Ranking antibody variants against a cold shock domain protein

The target is a cold shock domain-containing protein from Gammaproteobacteria.

Target sequence: MEDPEYYKGIINTYNHLKGFGFIRREKGKDVFFFFEDFIERNANITIGDTVKFIIEKKPKGPRAFKIEVVSGIDQH

Starting antibody Fv, with heavy and light chains each numbered sequentially: VH: QVQLVQSGAEVKKPGSSVKVSCKASGYTSSFYNAHWVRQAPGQGLEWIGVINVYGGLTAYNQKFKGRATITADKSTSTAYMELSSLRSEDTAVYYCARPLNRGAEYSESLVVWGQGTLVTVSS VL: QIQLTQSPSSLSASVGDRVTITCSASSSVSYIYWYQQKPGKAPKAWIYKTSYLESGVPSRFSGSGSGTDYTLTISSLQPEDFATYYCQQDENDIYTFGGGTKVEIK

The two are predicted to dock like this:
Amino acid sequence: MEDPEYYKGIINTYNHLKGFGFIRREKGKDVFFFFEDFIERNANITIGDTVKFIIEKKPKGPRAFKIEVVSGIDQH
Amino acid sequence: QVQLVQSGAEVKKPGSSVKVSCKASGYTSSFYNAHWVRQAPGQGLEWIGVINVYGGLTAYNQKFKGRATITADKSTSTAYMELSSLRSEDTAVYYCARPLNRGAEYSESLVVWGQGTLVTVSS
Amino acid sequence: QIQLTQSPSSLSASVGDRVTITCSASSSVSYIYWYQQKPGKAPKAWIYKTSYLESGVPSRFSGSGSGTDYTLTISSLQPEDFATYYCQQDENDIYTFGGGTKVEIK
């Protein structure tokens, strides 16, 4: 069994009231995510964070799952 | 399926307050936004406001700012709407409603509605 | 806050008629959402993001528009379509509804 292909992107938008946003990739369409799609429960979702994730193709476009912050603002 | 169950009908006097509850049952991870919408007899729909149950962030229709207070208790999956300084014009059915998250086909429309709570304001 | 004006406020039509309902916003919005409501019942989500039909909505329904002017169209009215239709917008997370359009049997 092959491991799922992971992608990287930057959180481009996030609506804190509605709980969803989009991840900007270098190539391809922006990827929809919902706040519950993060691996970490109660993850702090910050515009500009770099994330890794898997993609499931849905009828209306790609959706990100298993999202994890990898290099956002963790450096000083 | 997710259901929204609201508290029972209320009869109130002018100048008093009412607090309506809305409890989500079923899949609890999807009850993160609770909206309140009212409908006076024979009239249209009027949005009151919304709460994000997890963070407590709210937004209100300006018409109700200062009189409406929306709160939530995520441990019981229950949202509340309190309307103060009641007038006869506040007589209406009060609905709670929420969107559903269905992947990339997420609908921002209010898909799940409670049964409604009749609030009657009369002297 | 953005006001939505629906026109007409009511209409009478026969089964088989083409029906068009308009929704005008006081300023530009990104999307319009439509709801169907029958007497004594809560509203049902009907069309989202201007033109996408909710699950179970018949294909005779369509939505279109942009900016300030939006429409809901029923291509061939059926007996179960007699209801009140509301438009709604959520620009900047502030929701407003149109006044409704009641579709009645002629």

Every structure here is a computer model, and every binding verdict is a prediction from the modeled interface, not a measurement.

What is your verdict on heavy p.Gly55Asn: a help, a hindrance, or neither for predicted binding?

Result: A help. The starting design has no reliable modeled placement on the target. The mutant has one, in which heavy Asn55 in CDR-H2 hydrogen-bonds to the backbone of target His16. The amide probably offers an anchor that glycine, lacking a side chain, cannot. This mutant becomes the incumbent, the best design so far and the base for further mutations.

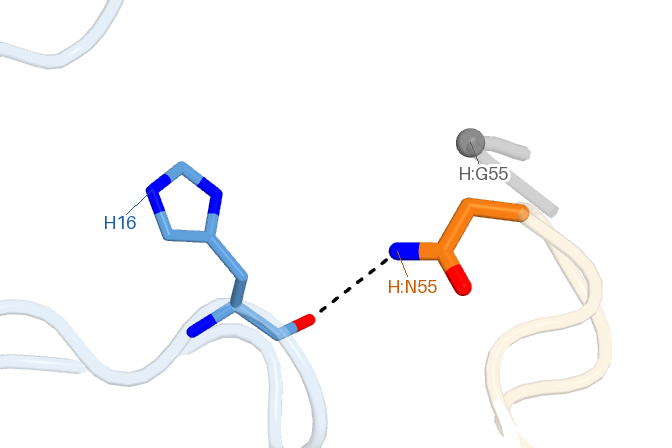
Heavy p.Gly55Asn beside target His16, with the old residue gray, the new one orange and the target blue. Here and below, any dashes link polar atoms that lie close in one sampled model; some don't hold up in repeat predictions, and the text doesn't count them.

True or false: heavy p.Tyr32Phe weakens predicted binding.

Result: False; it hardly shifts. Either ring at this CDR-H1 position rests against target Phe34 and Phe35, and phenylalanine also meets target Lys18. The hydroxyl seems dispensable here. The incumbent keeps its tyrosine.

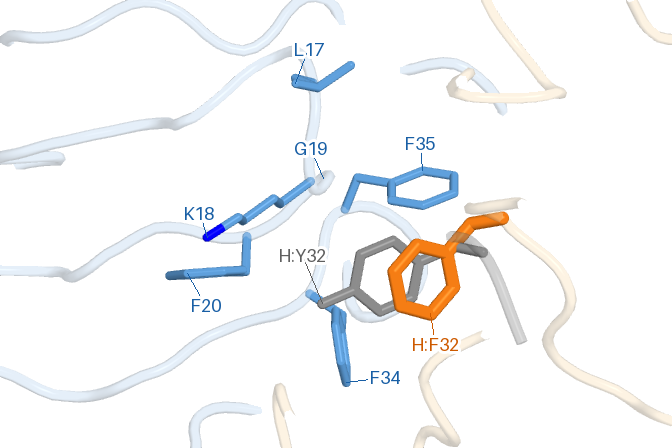
Heavy p.Tyr32Phe near target Lys18, Phe34 and Phe35.

Does heavy p.Glu108Ser give tighter, looser, or the same binding in the model?

Result: Much tighter, and the mutation is carried forward. The glutamate in CDR-H3 lay against target Phe20, whereas serine only grazes target Lys18. Other contacts rearrange: the heavy Gly103 backbone hydrogen-bonds to target Arg63, heavy Phe31 replaces heavy Asn101 against target Phe34, and heavy Ala104 replaces heavy Tyr106 against target Phe32. Removing a charged group from beside a nonpolar ring may let the loop settle better.

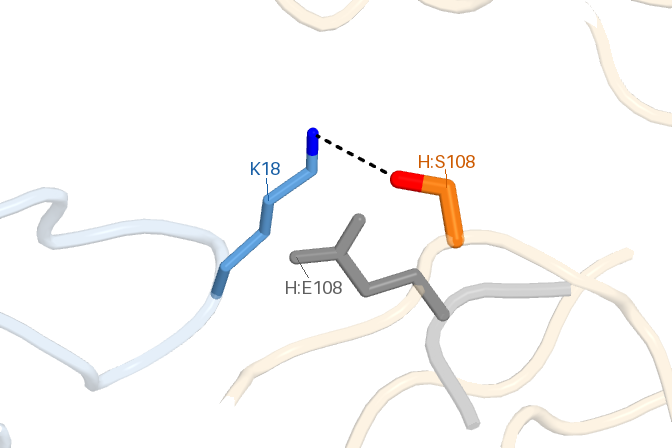
Heavy p.Glu108Ser near target Lys18, with the old binder overlaid on the new pose.

Is heavy p.Gly103Arg a gain, a loss, or neutral for predicted binding?

Result: A loss, so glycine stays. The backbone hydrogen bond from this CDR-H3 position to target Arg63 survives, but heavy Phe31 leaves target Phe34 and heavy Ala104 leaves target Phe32. The loop may need glycine's flexibility, and a positive charge may be unwelcome near the target's arginine.

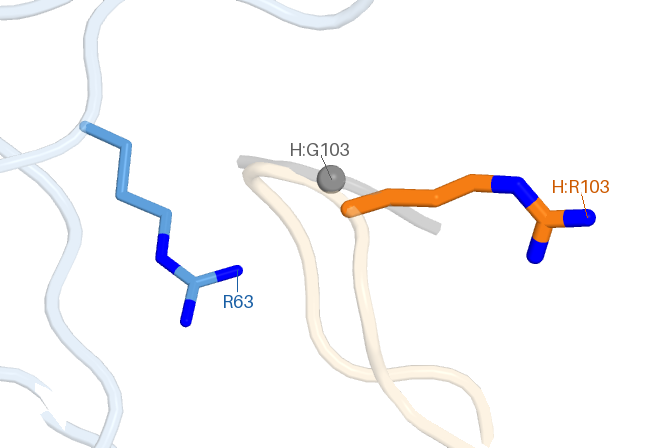
Heavy p.Gly103Arg beside target Arg63.

With heavy Ser108 now present, is heavy p.Tyr32Phe expected to help binding, hinder it, or neither?

Result: Neither, really, and the incumbent stands. Phenylalanine keeps the packing against target Phe34 and Phe35 but gives up tyrosine's hydrogen bond to target Glu36. Meanwhile heavy Asn52 gains a hydrogen bond to the backbone of target His16, and heavy Tyr106 reaches target Phe32. These changes plausibly cancel.

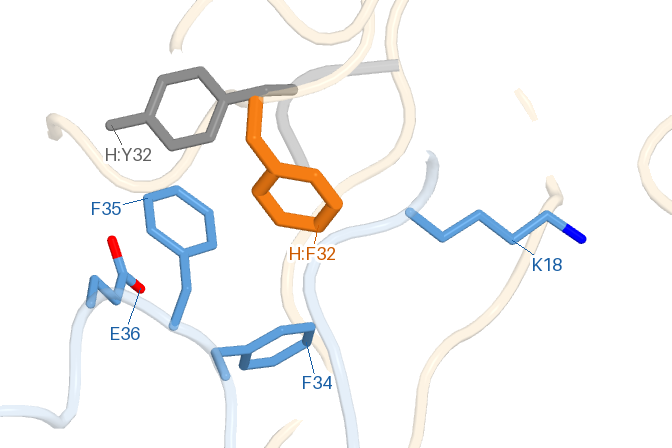
Heavy p.Tyr32Phe near target Phe34, Phe35 and Glu36.

True or false: combining heavy p.Asn33Glu, p.Asn52Val, p.Ala104Glu and p.Glu105Trp makes a weaker predicted binder.

Result: True, far weaker, and the set is dropped. In the incumbent, heavy Asn33 (CDR-H1) and Asn52 (CDR-H2) hydrogen-bond to the backbone of target Leu17. In CDR-H3, Ala104 nestles against target Phe32, Lys58 and Gly61, and Glu105 forms a salt bridge with target Lys60. The mutant cannot be placed reliably. Losing those polar partners could matter, but no single mutation can be blamed.

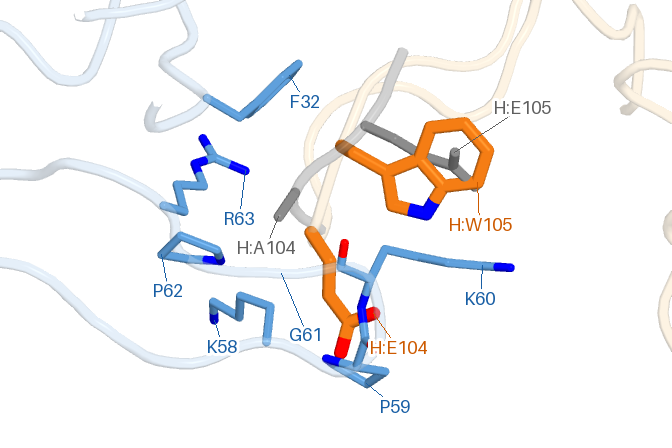
Heavy p.Ala104Glu and p.Glu105Trp overlaid on the earlier pose, near target Phe32, Lys58 and Lys60.

What do you expect of heavy p.Tyr106Val: tighter, looser, or the same modeled binding?

Result: Much looser, so tyrosine stays. This CDR-H3 ring lies against target Lys18 and Phe20, while valine touches target Phe20, Phe32 and Phe34. Heavy Ser29 gains a hydrogen bond to target Glu36 and heavy Asn101 replaces heavy Phe31 against target Phe34, but heavy Leu57 loses target Leu17. A short, branched side chain apparently cannot stand in for the broad ring, even when it finds nonpolar neighbors.

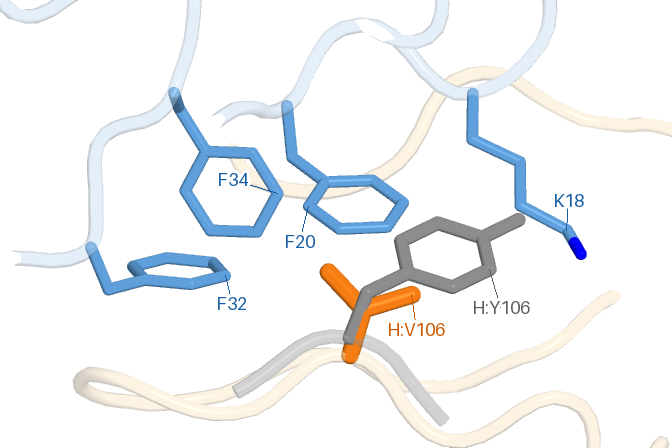
Heavy p.Tyr106Val among target Lys18, Phe20, Phe32 and Phe34.

For predicted binding, how would you label heavy p.Tyr32His and p.Tyr106Met with light p.Asp90Glu and p.Asp93Gln: gain, loss, or neutral?

Result: A large loss, and none is kept. No dependable complex emerges. The mutant replaces both the heavy tyrosine on target Phe34, Phe35 and Glu36 and the one on target Lys18 and Phe20. It also alters the CDR-L3 aspartates that form salt bridges with target Lys18, lengthening one and neutralizing the other. Packing, charge pairing or both may suffer.

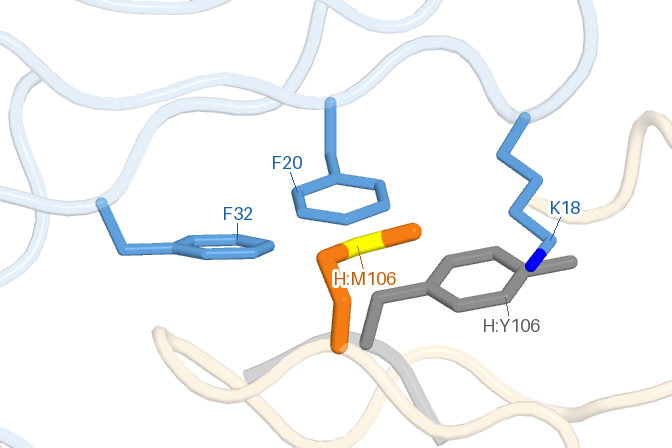
Heavy p.Tyr106Met overlaid on the earlier pose, near target Lys18, Phe20 and Phe32.

Would you call heavy p.Tyr32Thr a help, a hindrance, or neither for computed binding?

Result: Neither, so the incumbent remains. Threonine keeps target Phe35 and meets target Lys18, but loses target Phe34 and Glu36. Heavy Asn101 takes over from heavy Phe31 on target Phe34, heavy Tyr106 reaches target Phe32, and heavy Asn52 hydrogen-bonds to the backbone of target His16. These adjustments may cover for the missing ring.

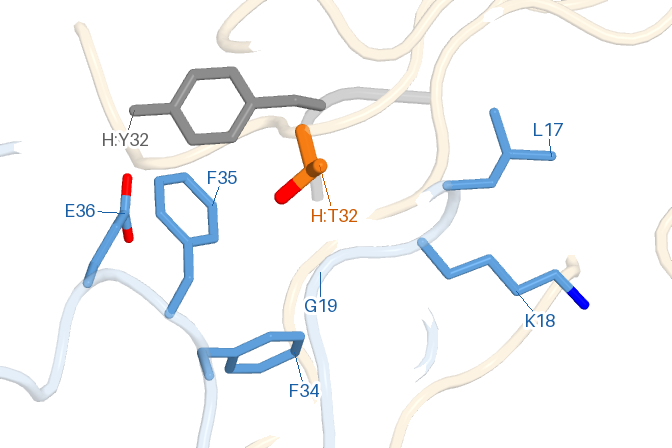
Heavy p.Tyr32Thr near target Lys18, Phe34, Phe35 and Glu36.

True or false: heavy p.Ala104Ser is predicted to weaken binding.

Result: False; the prediction is about the same, and alanine stays. Serine still fits against target Phe32 and Lys58, and it turns the packing contact with target Gly61 into a hydrogen bond to that residue's backbone. The bond may only repay the cost of taking a hydroxyl out of water.

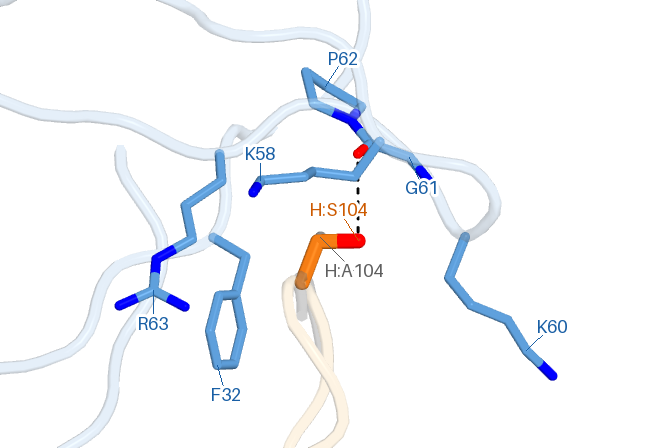
Heavy p.Ala104Ser near target Phe32, Lys58 and Gly61.

Is modeled binding tighter, looser, or the same with heavy p.Tyr54Pro, p.Ala104Arg and p.Ser108Gly plus light p.Asp93Leu?

Result: Far looser, and the set is discarded. The mutant's placement is uncertain, leaving only the old contacts as clues. Heavy Tyr54 in CDR-H2 leans on target Phe35 and hydrogen-bonds to target Asn42. Light Asp93 hydrogen-bonds to target Asn15 and pairs with target Lys18, which heavy Ser108 brushes. Proline and leucine cannot supply those polar interactions, glycine may loosen CDR-H3, and arginine brings bulk and positive charge toward target Lys58. Their effects cannot be separated.

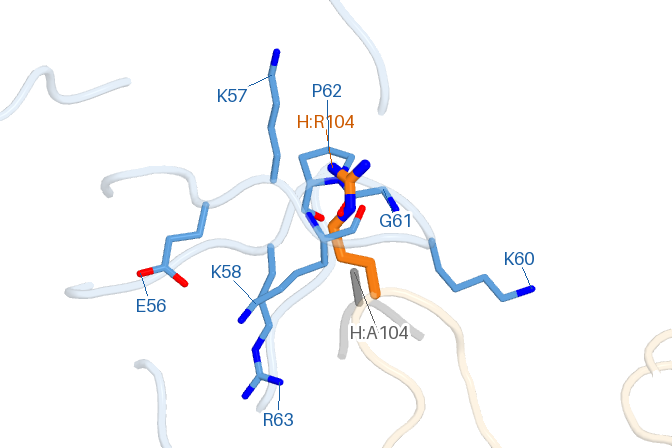
Heavy p.Ala104Arg overlaid on the earlier pose, near target Lys58, Lys60 and Arg63.

Gain, loss, or neutral: what does heavy p.Leu57Ile do to predicted binding?

Result: Neutral, and leucine is retained. Both side chains sit against target His16 and Leu17 from CDR-H2. They are alike in size and hydrophobicity, and this spot seems indifferent to where they branch.

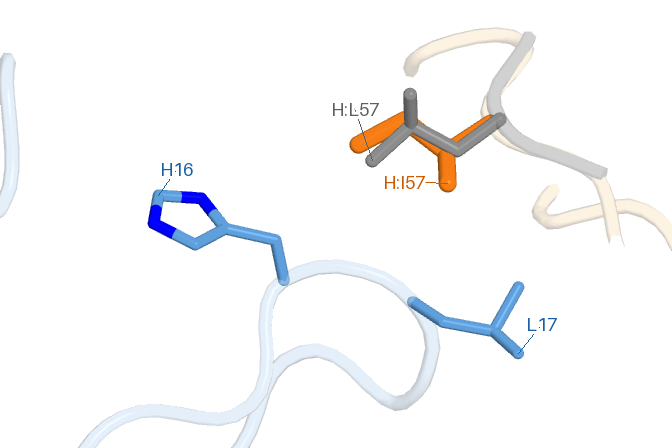
Heavy p.Leu57Ile beside target His16 and Leu17.

Taken together, are heavy p.Val50Tyr, p.Thr58Lys and p.Ala104Arg and light p.Asp90Glu a help, a hindrance, or neither for predicted binding?

Result: A major hindrance, so the incumbent holds. The model finds no convincing placement. In the incumbent's CDR-H2, Val50 presses on target Leu17 and Thr58 just reaches it, so larger residues could crowd that leucine. Arginine replaces the small alanine beside target Lys58, and a longer acid at light position 90 could disturb the salt bridge with target Lys18. Any of these might contribute.

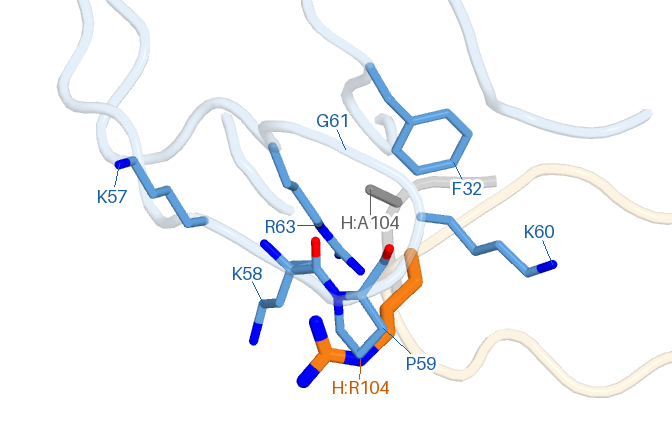
Heavy p.Ala104Arg overlaid on the earlier pose, near target Phe32, Lys58 and Arg63.

True or false: heavy p.Tyr106Lys lowers predicted affinity.

Result: True, by a wide margin, and tyrosine is kept. The ring that covered target Lys18 and Phe20 gives way to a flexible, positive chain, and no trustworthy complex results. Repulsion from target Lys18 may contribute, but uncharged valine also fares badly, so loss of the ring is the simpler shared explanation.

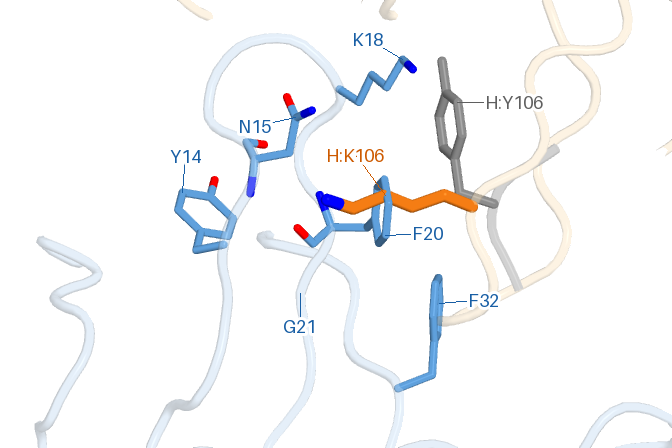
Heavy p.Tyr106Lys overlaid on the earlier pose, near target Lys18, Phe20 and Phe32.

What is your verdict on heavy p.Tyr32Phe, p.Asn33Ala and p.Asn101Val with light p.Tyr52Asn: tighter, looser, or the same predicted binding?

Result: Tighter, and all four mutations enter the incumbent. In CDR-H3, heavy Asn101 only skimmed target Arg63, whereas valine packs against target Phe32 and Phe34. Heavy Phe32 keeps target Phe34 and Phe35 but loses target Glu36. Heavy Ala33 gives up the hydrogen bond to target Leu17, and light Asn52 in CDR-L2 gives up a faint contact with target Lys60. Neither finds a lasting partner.

Elsewhere, heavy Ser30 hydrogen-bonds to target Glu36, heavy Asn52 bonds to the backbone of target His16, and heavy Ala104 meets target Arg63. Heavy Phe31 leaves target Phe34, and heavy Tyr54 loses its bond to target Asn42. Nonpolar valine on an aromatic patch is an attractive explanation, but no mutant tests it alone.

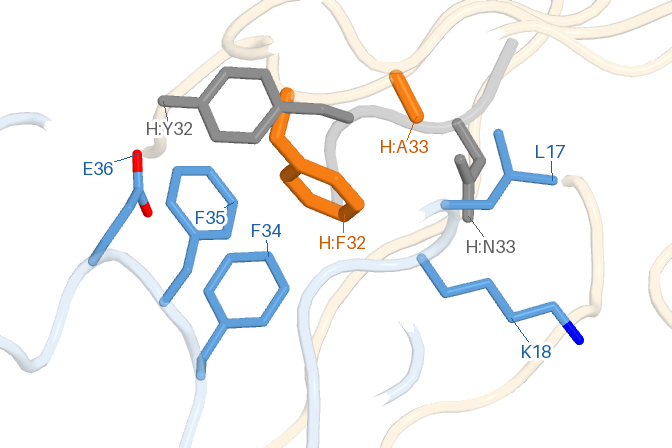
Heavy p.Tyr32Phe and p.Asn33Ala near target Leu17, Phe34, Phe35 and Glu36.

Should heavy p.Phe32Val be labeled a gain, a loss, or neutral for modeled binding?

Result: A large loss, so phenylalanine stays. Valine still touches target Phe34 and Phe35 and adds target Lys18. However, heavy Ser30 loses its bond to target Glu36, heavy Leu57 leaves target Leu17, and heavy Tyr106 loses a contact with target Phe34. Similarly sized threonine was tolerated earlier, so size and local contacts do not explain the drop. The ring may matter more now that its neighbors have changed.

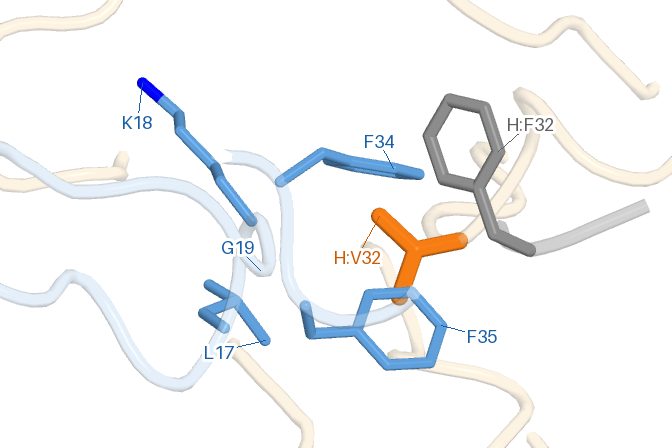
Heavy p.Phe32Val near target Lys18, Phe34 and Phe35.

The best design overall carries heavy p.Tyr32Phe, p.Asn33Ala, p.Gly55Asn, p.Asn101Val and p.Glu108Ser, with light p.Tyr52Asn. Its complex is modeled with confidence, and it is predicted to bind far better than the start.

Final sequence: VH: QVQLVQSGAEVKKPGSSVKVSCKASGYTSSFFAAHWVRQAPGQGLEWIGVINVYNGLTAYNQKFKGRATITADKSTSTAYMELSSLRSEDTAVYYCARPLVRGAEYSSSLVVWGQGTLVTVSS VL: QIQLTQSPSSLSASVGDRVTITCSASSSVSYIYWYQQKPGKAPKAWIYKTSNLESGVPSRFSGSGSGTDYTLTISSLQPEDFATYYCQQDENDIYTFGGGTKVEIK

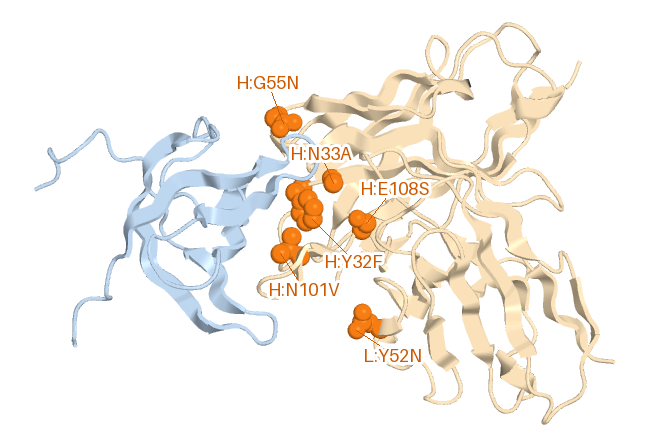
The whole final complex, with the target pale blue, the binder pale orange and side chains that differ from the start as orange spheres.

The predictions favor a binder that covers target Phe20, Phe32, Phe34 and Phe35 with aromatic or nonpolar side chains. Heavy Tyr106 has the clearest support, with heavy Phe32, Tyr54 and Val101 extending the cover. Within CDR-H3, they favor small, uncharged residues at three positions: glycine at 103, alanine or serine at 104, and serine at 108, which in the final model hydrogen-bonds to target Lys18.

Along target Asn15 to Lys18, the favored design uses the amides of heavy Asn52 and Asn55 to hold the backbone. Heavy Val50 and a leucine or isoleucine at heavy 57 pack against target Leu17, and light Asp90 and Asp93 pair with target Lys18. The case for heavy Val50, heavy Asn52 and those aspartates rests only on contacts and combined mutants.

The predictions disfavor glutamate at heavy 108, arginine at heavy 103, trading away the ring at heavy 106 and, in the final setting, valine at heavy 32. Large, charged residues at heavy 104 also look risky, although they appear only alongside other mutations.